# Fitting a minibinder to a globin

The target is a bacterial globin from the Terrabacteria group. Its binding site combines helices rich in aromatic and aliphatic side chains with the loops around them.

Target sequence: MDPVGLVYKAIGSDEPFYRLVEHFYAGVEKDPILRPLYPEDLAPGKEHLALFLIQRTGGRQTYSEQRGHPRMRQRHMPFKIGRKERDAWIKNMDAALDAVPEFAPHAQTMREFFDSFATFMINQPE

Starting 84-residue minibinder: SEEEREEVKEKLREFRRAAQAGDKKAMDDAMKYLREAAKANGKEEGAEDIFKFYDEASDEEGGVLSLDDVFLIIMFILYLLGLN

Here is the predicted structure of the unmutated complex.
């Protein structure tokens, strides 16, 4: 019924999700649009995103278990989320999906979820 | 209905703006609406994880969400309600 919710079982383990997130954040680190919007230490965000995606794709309760142990977020970031930031985020995630072979059979499914944001107009026209 | 779909999208835009401003009250108000919209569309069970995620994240951060959190919440709700 929810094809995104079946991806974890098909992949079979956590490790490809961590590699996906590593590739995504390597792109963020070099992206002049995104990098200023993220804290200096990217490690907590990587863990957070990996756990979210594991749970979202059917890895059940992994993120909820970890969130029960509060993690420090380094800072409040004043940021704008407009079309430019959306496009950069999606582009970096698309590149990450291409870089991790285990996601190749699921790339369209994952992109449908991430691309949900693409039709969502933000108050920052560009 | 199409009017209901557009009202949900506008509420997501309100959520985004509130998150950018760090306005926890406005974020909570938008999420309350979105929670009721999911319930009204029979999606409450499918949405439980994202609402729990929001409650925990917003409480821990003093009402401020990270950029990834904002994107993930919006993406999840759009996808769940078929608004993508």
């Amino acid at each position: 019924m929810d094809p995104v919710g079946l991806v974890y079982k098909a992949i079979g383990s956590d490790e490809p999700f961590y590699r996906l997130v590593e590739h995504f954040y390597a792109g963020v680190e070099k992206d002049p649009i995104l990098r200023p919007l993220y804290p200096e230490d990217l490690a907590p965000g990587k863990e957070h995103l990996a756990l979210f995606l594991i749970q979202r794709t059917g890895g059940r309760q992994t993120y909820s278990e970890q969130r029960g142990h509060p993690r420090m977020r380094q800072r409040h970031m004043p940021f704008k989320i407009g079309r430019k930031e959306r496009d950069a985020w999606i582009k970096n995630m698309d590149a990450a999906l291409d870089a991790v072979p285990e996601f190749a059979p699921h790339a369209q499914t994952m992109r449908e979820f991430f691309d949900s944001f693409a039709t969502f107009m933000i108050n920052q026209p560009e | 209905s199409e009017e209901e779909r557009e009202e949900v999208k506008e509420k997501l835009r309100e959520f985004r703006r509130a998150a950018q401003a760090g306005d926890k009250k406005a974020m909570d108000d938008a999420m309350k609406y979105l929670r009721e919209a999911a319930k009204a569309n029979g999606k409450e069970e499918g949405a439980e994880d994202i609402f729990k995620f929001y409650d925990e994240a917003s409480d821990e951060e003093g009402g401020v969400l990270s950029l990834d959190d904002v994107f993930l919440i919006i993406m999840f709700i759009l996808y769940l309600l078929g608004l993508n």

Every structure and binding outcome here is a computational prediction, not a measurement. Each design makes substitutions in the parent sequence, the best binder so far, and only improvements carry forward. Residues belong to the binder unless labelled as the target's.

## Design 1

Do Leu12→Met, Asp49→Asn and Leu78→Phe damage the interface?

Prediction: Yes, binding likely suffers. Positions 12 and 78 still touch target Phe120, but the binder shifts, and position 49 trades its hydrogen bond with target Gln55 for one with target Ser64's backbone. Gln20 also loses its hold on target Ile81, which may contribute.

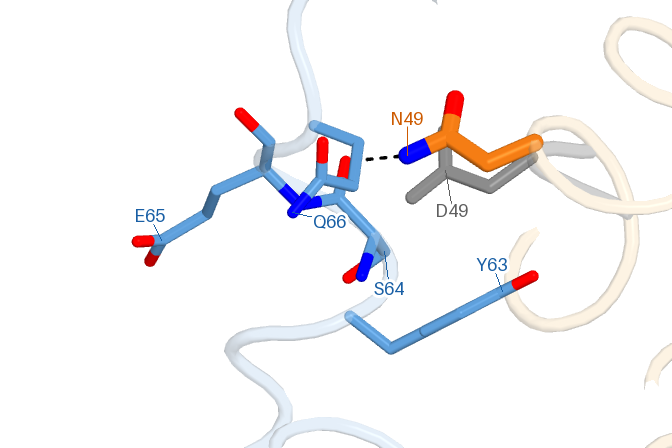
Asp49→Asn near target Tyr63 and Ser64, with the old binder laid onto the new pose (old side chain gray, new orange, target blue). Each close-up shows one of several predicted models, with close polar atoms joined by dashes; only those that persist from model to model count as bonds in the text.

## Design 2

Does the Ser66→Ala, Asp68→Lys, Leu72→Thr variant lose affinity?

Prediction: Yes, modelled affinity falls sharply, and no reliable placement emerges. In helix 4, Asp68 normally hydrogen-bonds to target Tyr25, Tyr38 and Trp89. Lysine cannot accept such bonds, a plausible cause, though the other substitutions may share the blame.

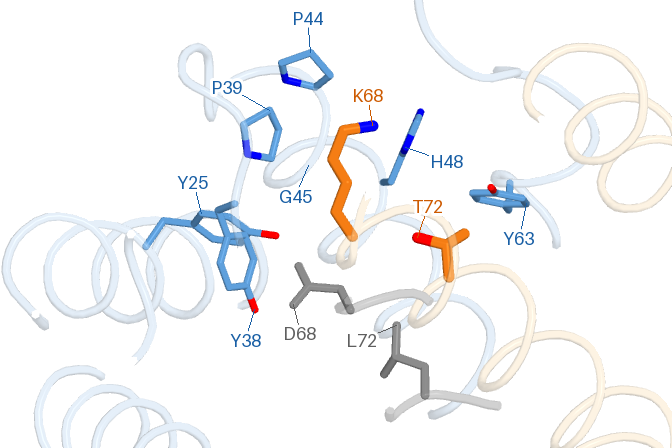
Asp68→Lys and Leu72→Thr near target Tyr25, Tyr38 and His48.

## Design 3

What would you expect from Glu61→Asn, Leu67→Ile and Asp68→Glu?

Prediction: Expect stronger binding, probably. Ile67 keeps leucine's hydrophobic partners, while Glu68 retains only the hydrogen bond to target Tyr25 but adds packing there and against target Pro39. Position 61 loses its salt bridge to target Arg73. The binder shifts, and better packing may outweigh the lost polar contacts. All three substitutions enter the parent sequence.

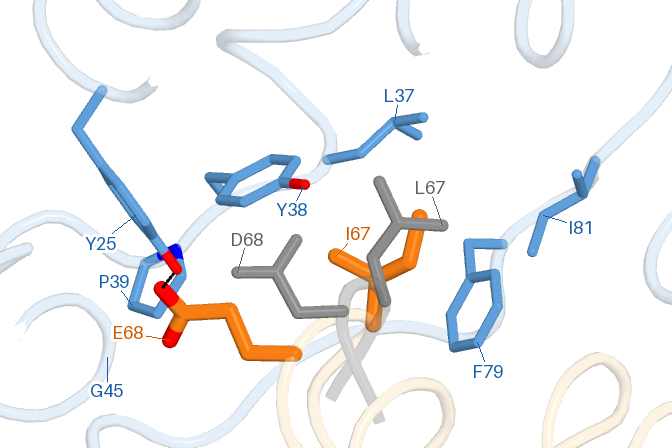
Asp68→Glu and Leu67→Ile near target Tyr25, Tyr38 and Phe79.

## Design 4

Do Asp49→Glu, Val64→Ile and Ile74→Phe disrupt association?

Prediction: Yes, severe disruption is expected, with no dependable bound arrangement. The parent's Ile74 nestles against target Phe117, Phe120 and Met121, where a bulky ring may not fit, although that substitution is not tested alone.

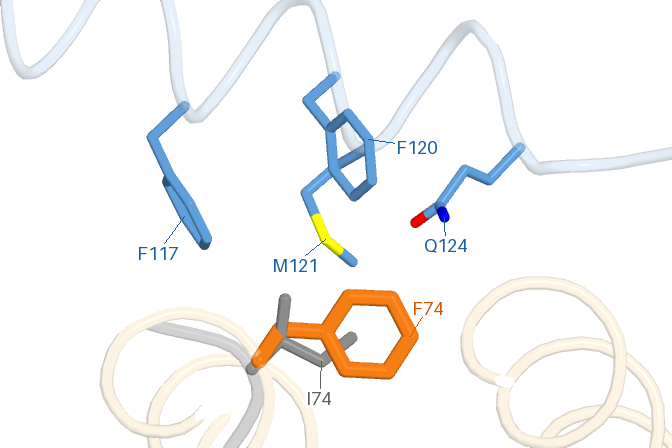
Ile74→Phe near target Phe117, Phe120 and Met121.

## Design 5

Is binding impaired by Asp49→Asn, Glu68→Leu and Leu78→Glu?

Prediction: Yes, modelled binding is badly impaired, leaving the binder's position uncertain. Leu68 cannot hydrogen-bond to target Tyr25, and Glu78 puts charge where leucine meets target Phe120. Either could be costly.

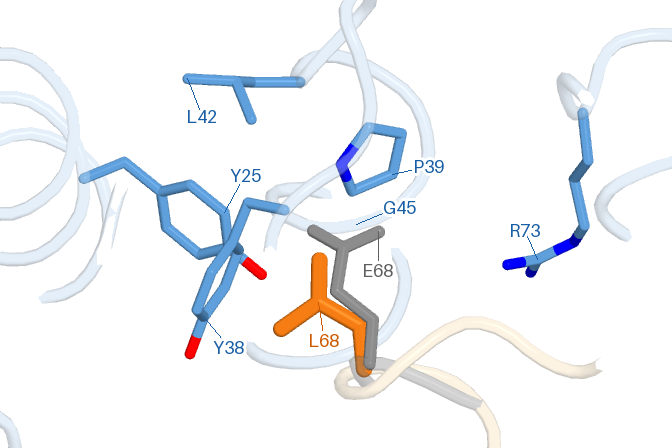
Glu68→Leu, laid onto the parent's pose, near target Tyr25 and Tyr38.

## Design 6

Do Arg16→Phe and Ala21→Leu improve, impair or maintain binding?

Prediction: They likely maintain it, so the parent sequence stays. In helix 1, Phe16 gives up arginine's hydrogen bond to target Met121's backbone but gains packing against target Phe79 and Ile81, perhaps an even trade. Position 21 still only grazes target Pro78.

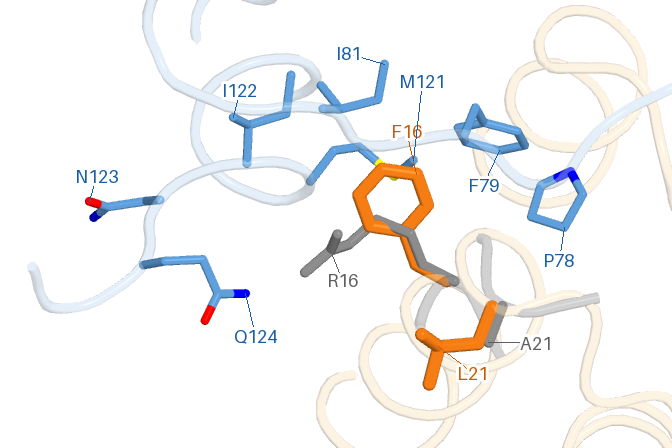
Arg16→Phe and Ala21→Leu near target Pro78, Ile81 and Met121.

## Design 7

Can you tell whether Glu56→Tyr, Glu68→Asp and Leu72→Gln damage the interface?

Prediction: Binding likely holds, and the parent sequence stays. Asp68 keeps the hydrogen bond to target Tyr25. Gln72 preserves leucine's packing and bonds to target Tyr25 and the Gly45 backbone, possibly repaying the cost of burying a polar group. Tyr56 makes little contact.

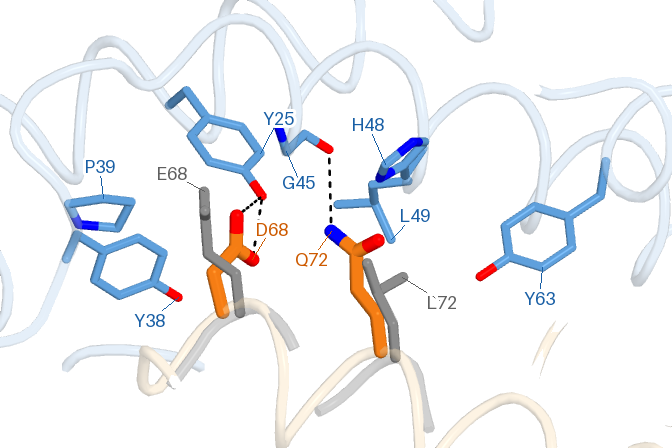
Glu68→Asp and Leu72→Gln near target Tyr25, Gly45 and His48.

## Design 8

Does the Glu60→Trp, Phe71→Leu, Leu72→Val variant lose affinity?

Prediction: Yes, computed affinity drops. Leu71 no longer reaches target Ile81 and Trp89, and Val72 leaves target His48 and Leu49 for target Phe52 and Tyr63. The smaller side chains probably underfill the site, while Trp60 merely brushes target His69.

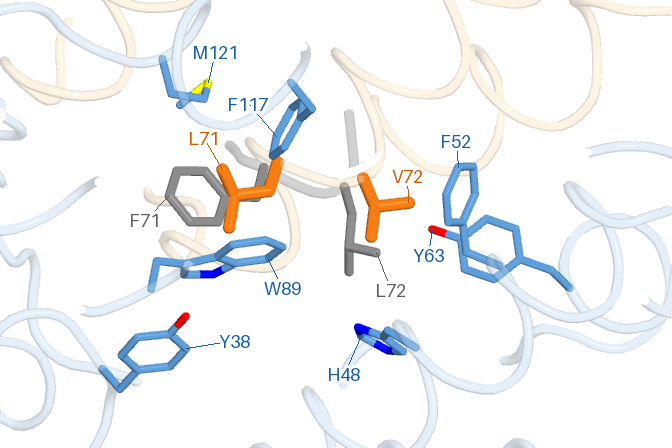
Phe71→Leu and Leu72→Val near target Phe52, Trp89 and Phe117.

## Design 9

What would you expect from Gly62→Thr, Ile67→Thr and Phe71→Lys?

Prediction: Expect much weaker binding, with no convincing complex. The parent's Ile67 lies against target Leu37, Tyr38, Phe79 and Ile81, and Phe71 has similarly oily surroundings. Burying a hydroxyl and a charge there is probably unfavorable.

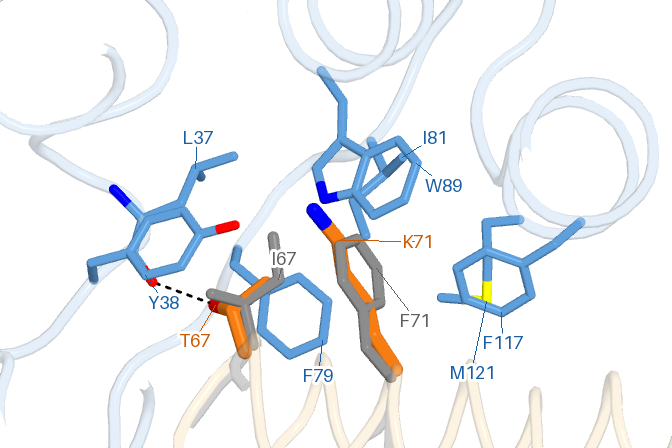
Ile67→Thr and Phe71→Lys near target Leu37, Ile81 and Trp89.

## Design 10

Do Arg16→Leu and Ile50→Tyr disrupt association?

Prediction: No, modelled association is promoted. In helix 3, Tyr50 keeps the packing against target Tyr63, adds a hydrogen bond to it and reaches target His69. Leu16 makes little contact, but Gln20 regains its bond to target Ile81's backbone, so either substitution could help. Both join the parent sequence.

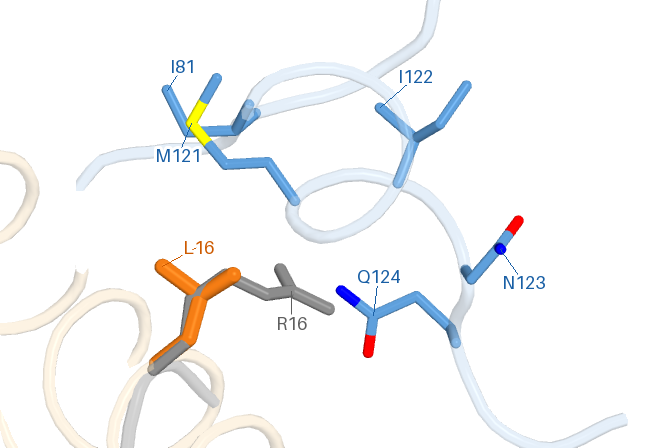
Arg16→Leu near target Met121 and Gln124.

## Design 11

Is binding impaired by Leu12→Met, Leu16→Phe and Glu68→Tyr?

Prediction: Yes, heavy impairment is expected, and the binder cannot be placed reliably. Phe16 is tolerated in design 6, so suspicion falls more on Tyr68, which may crowd target Tyr25 and Tyr38. Met12 could also contribute.

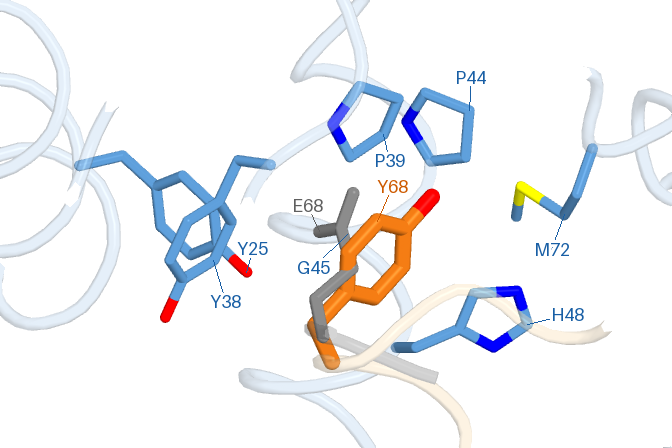
Glu68→Tyr near target Tyr25, Tyr38 and Pro39.

## Design 12

Do Gln20→Glu, Phe53→Leu and Ile67→Pro improve, impair or maintain binding?

Prediction: They likely impair it. Glu20 bonds to target Gln124 instead of target Ile81's backbone, Leu53 loses target His69, and Pro67 loses target Tyr38 and Ile81. The damage may be spread across all three positions.

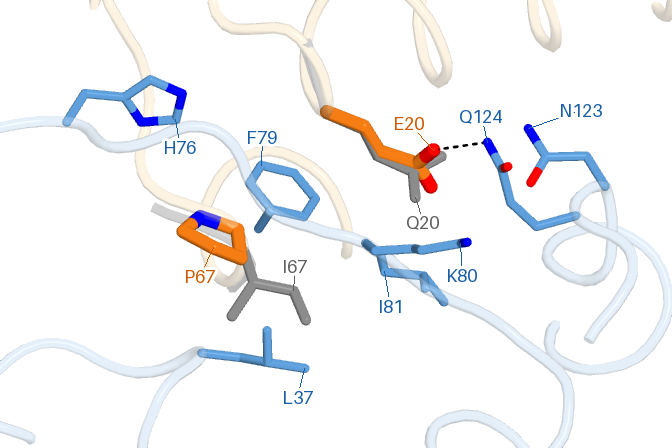
Gln20→Glu and Ile67→Pro near target Phe79, Ile81 and Gln124.

## Design 13

Do Leu12→Lys, Tyr50→Lys and Leu72→Lys damage the interface?

Prediction: Yes, binding likely suffers greatly, and no trustworthy arrangement appears. The replaced residues cover target rings including Phe120, Tyr63 and Phe52, which probably offer lysine too little in return for shedding water.

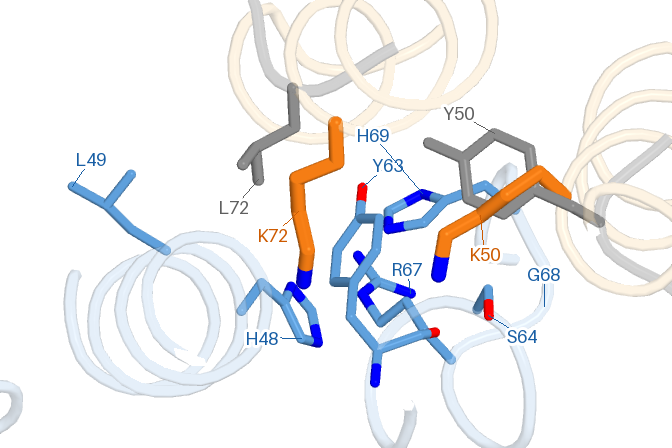
Leu72→Lys and Tyr50→Lys, laid onto the parent's pose, near target His48 and Tyr63.

## Design 14

Does the Val64→Ser, Ile73→Lys, Ile74→Val variant lose affinity?

Prediction: Yes, modelled affinity falls. Val74 keeps its aromatic partners and Lys73 meets target Met72, but loop residue 64 moves from target His76 to Pro78. The binder shifts, breaking the hydrogen bonds from Gln20 to target Ile81 and Tyr50 to target Tyr63, which may explain the decline.

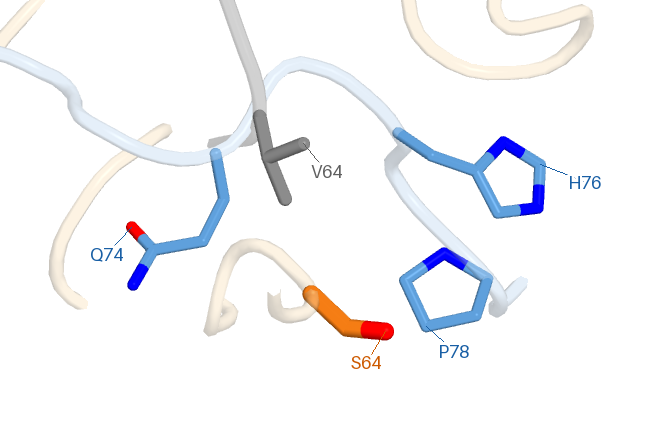
Val64→Ser near target His76 and Pro78, with the old binder laid onto the new pose.

## Design 15

What would you expect from Ser1→Gly, Val70→Thr and Leu78→Met?

Prediction: Expect stronger binding, probably. Gly1 makes no steady contact, while Thr70 and Met78 keep their respective partners, target Phe79 and Phe120. Glu68 regains packing against target Tyr25, but the contacts do not clearly explain the gain. This becomes the parent sequence.

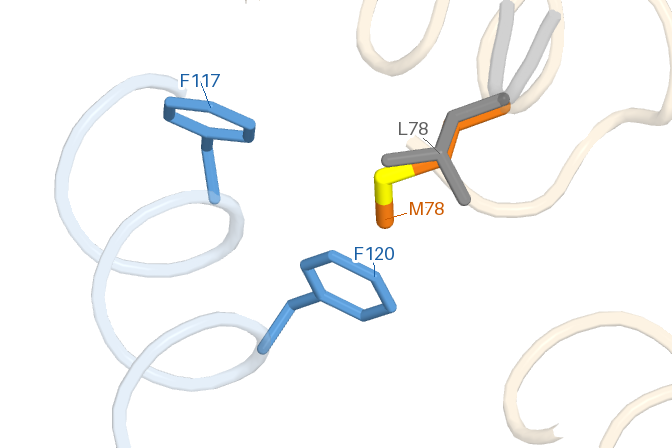
Leu78→Met near target Phe117 and Phe120.

## Design 16

Do Gln20→Thr, Phe53→Ile and Ser66→Gln disrupt association?

Prediction: Yes, computed association weakens. The shorter Thr20 holds target Phe79 but loses target Lys80 and Ile81, and Ile53 only skims the target loop around Pro70. Gln66's packing against target Pro39 and Arg73 apparently cannot compensate.

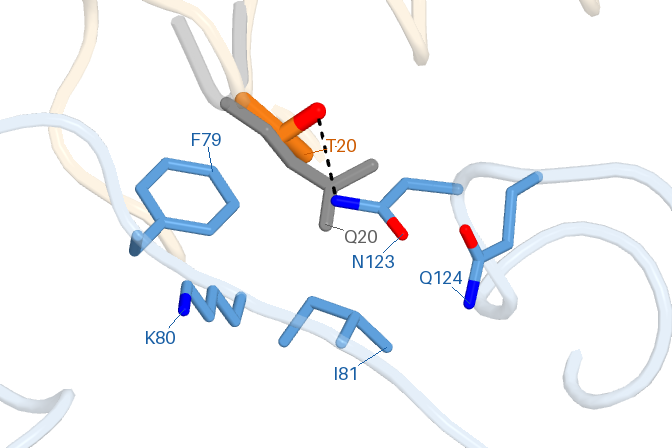
Gln20→Thr near target Phe79, Lys80 and Ile81.

## Design 17

Is binding impaired by Ala19→Met, Leu65→Arg and Ile73→Phe?

Prediction: Yes, a large loss is expected. Loop residue Arg65 lies close to target Arg75, suggesting charge repulsion. Met19 and Phe73 find no steady partners, and Gln20 loses its bond to target Ile81.

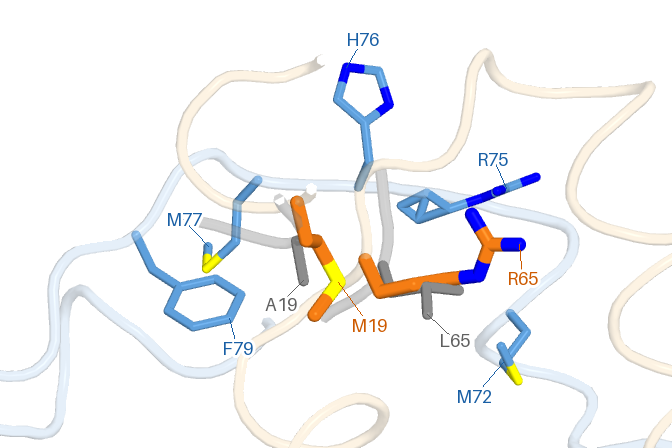
Leu65→Arg and Ala19→Met near target Arg75 and Phe79.

## Design 18

Do Lys9→Arg, Ile73→Lys and Met75→Ser improve, impair or maintain binding?

Prediction: They likely impair it severely, leaving no well-defined complex. The parent's Lys9 and Ile73 make only glancing contact, whereas Met75 rests against target Phe52 and Phe117. Serine may leave a cavity there, though Lys73 also appears in the weaker design 14.

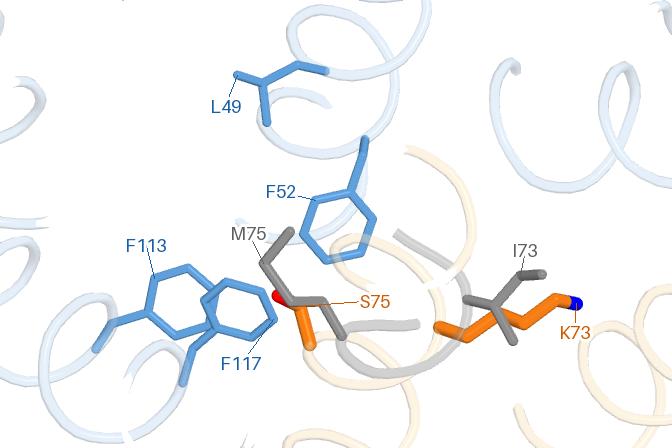
Met75→Ser and Ile73→Lys near target Phe52 and Phe117.

## What this target wants

The best binder is design 15, which combines its substitutions with those of designs 3 and 10 and is predicted to bind far better than the start.

Final sequence: GEEEREEVKEKLREFLRAAQAGDKKAMDDAMKYLREAAKANGKEEGAEDYFKFYDEASDENGGVLSIEDTFLIIMFIMYLLGLN

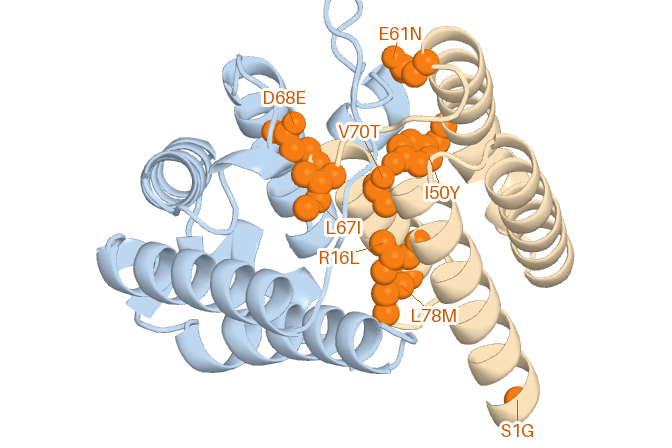
The final complex, with the target pale blue, the binder pale orange and side chains that differ from the start as orange spheres.

The predictions favor a largely hydrophobic face on helix 4. It has a branched aliphatic residue at 67, phenylalanine at 71 reaching target Trp89, and Leu72, Ile74, Met75 and Met78 against the target's aromatic rings. Within that face, they favor glutamate or aspartate at 68, hydrogen-bonded to target Tyr25. Some other polarity is tolerated, as with Thr70, or Gln72 when it finds hydrogen-bond partners.

Around this core, the predictions favor Gln20 reaching target Ile81's backbone, Tyr50 bonding to target Tyr63, and Phe53 and Val64 resting on the target's loop residues.

They disfavor lysine in hydrophobic contacts, positive charge near target Arg75, loss of the acid at 68, smaller side chains at 71 or 75, and a bulky ring at 74. Because substitutions always come in groups, each single-position preference remains an inference.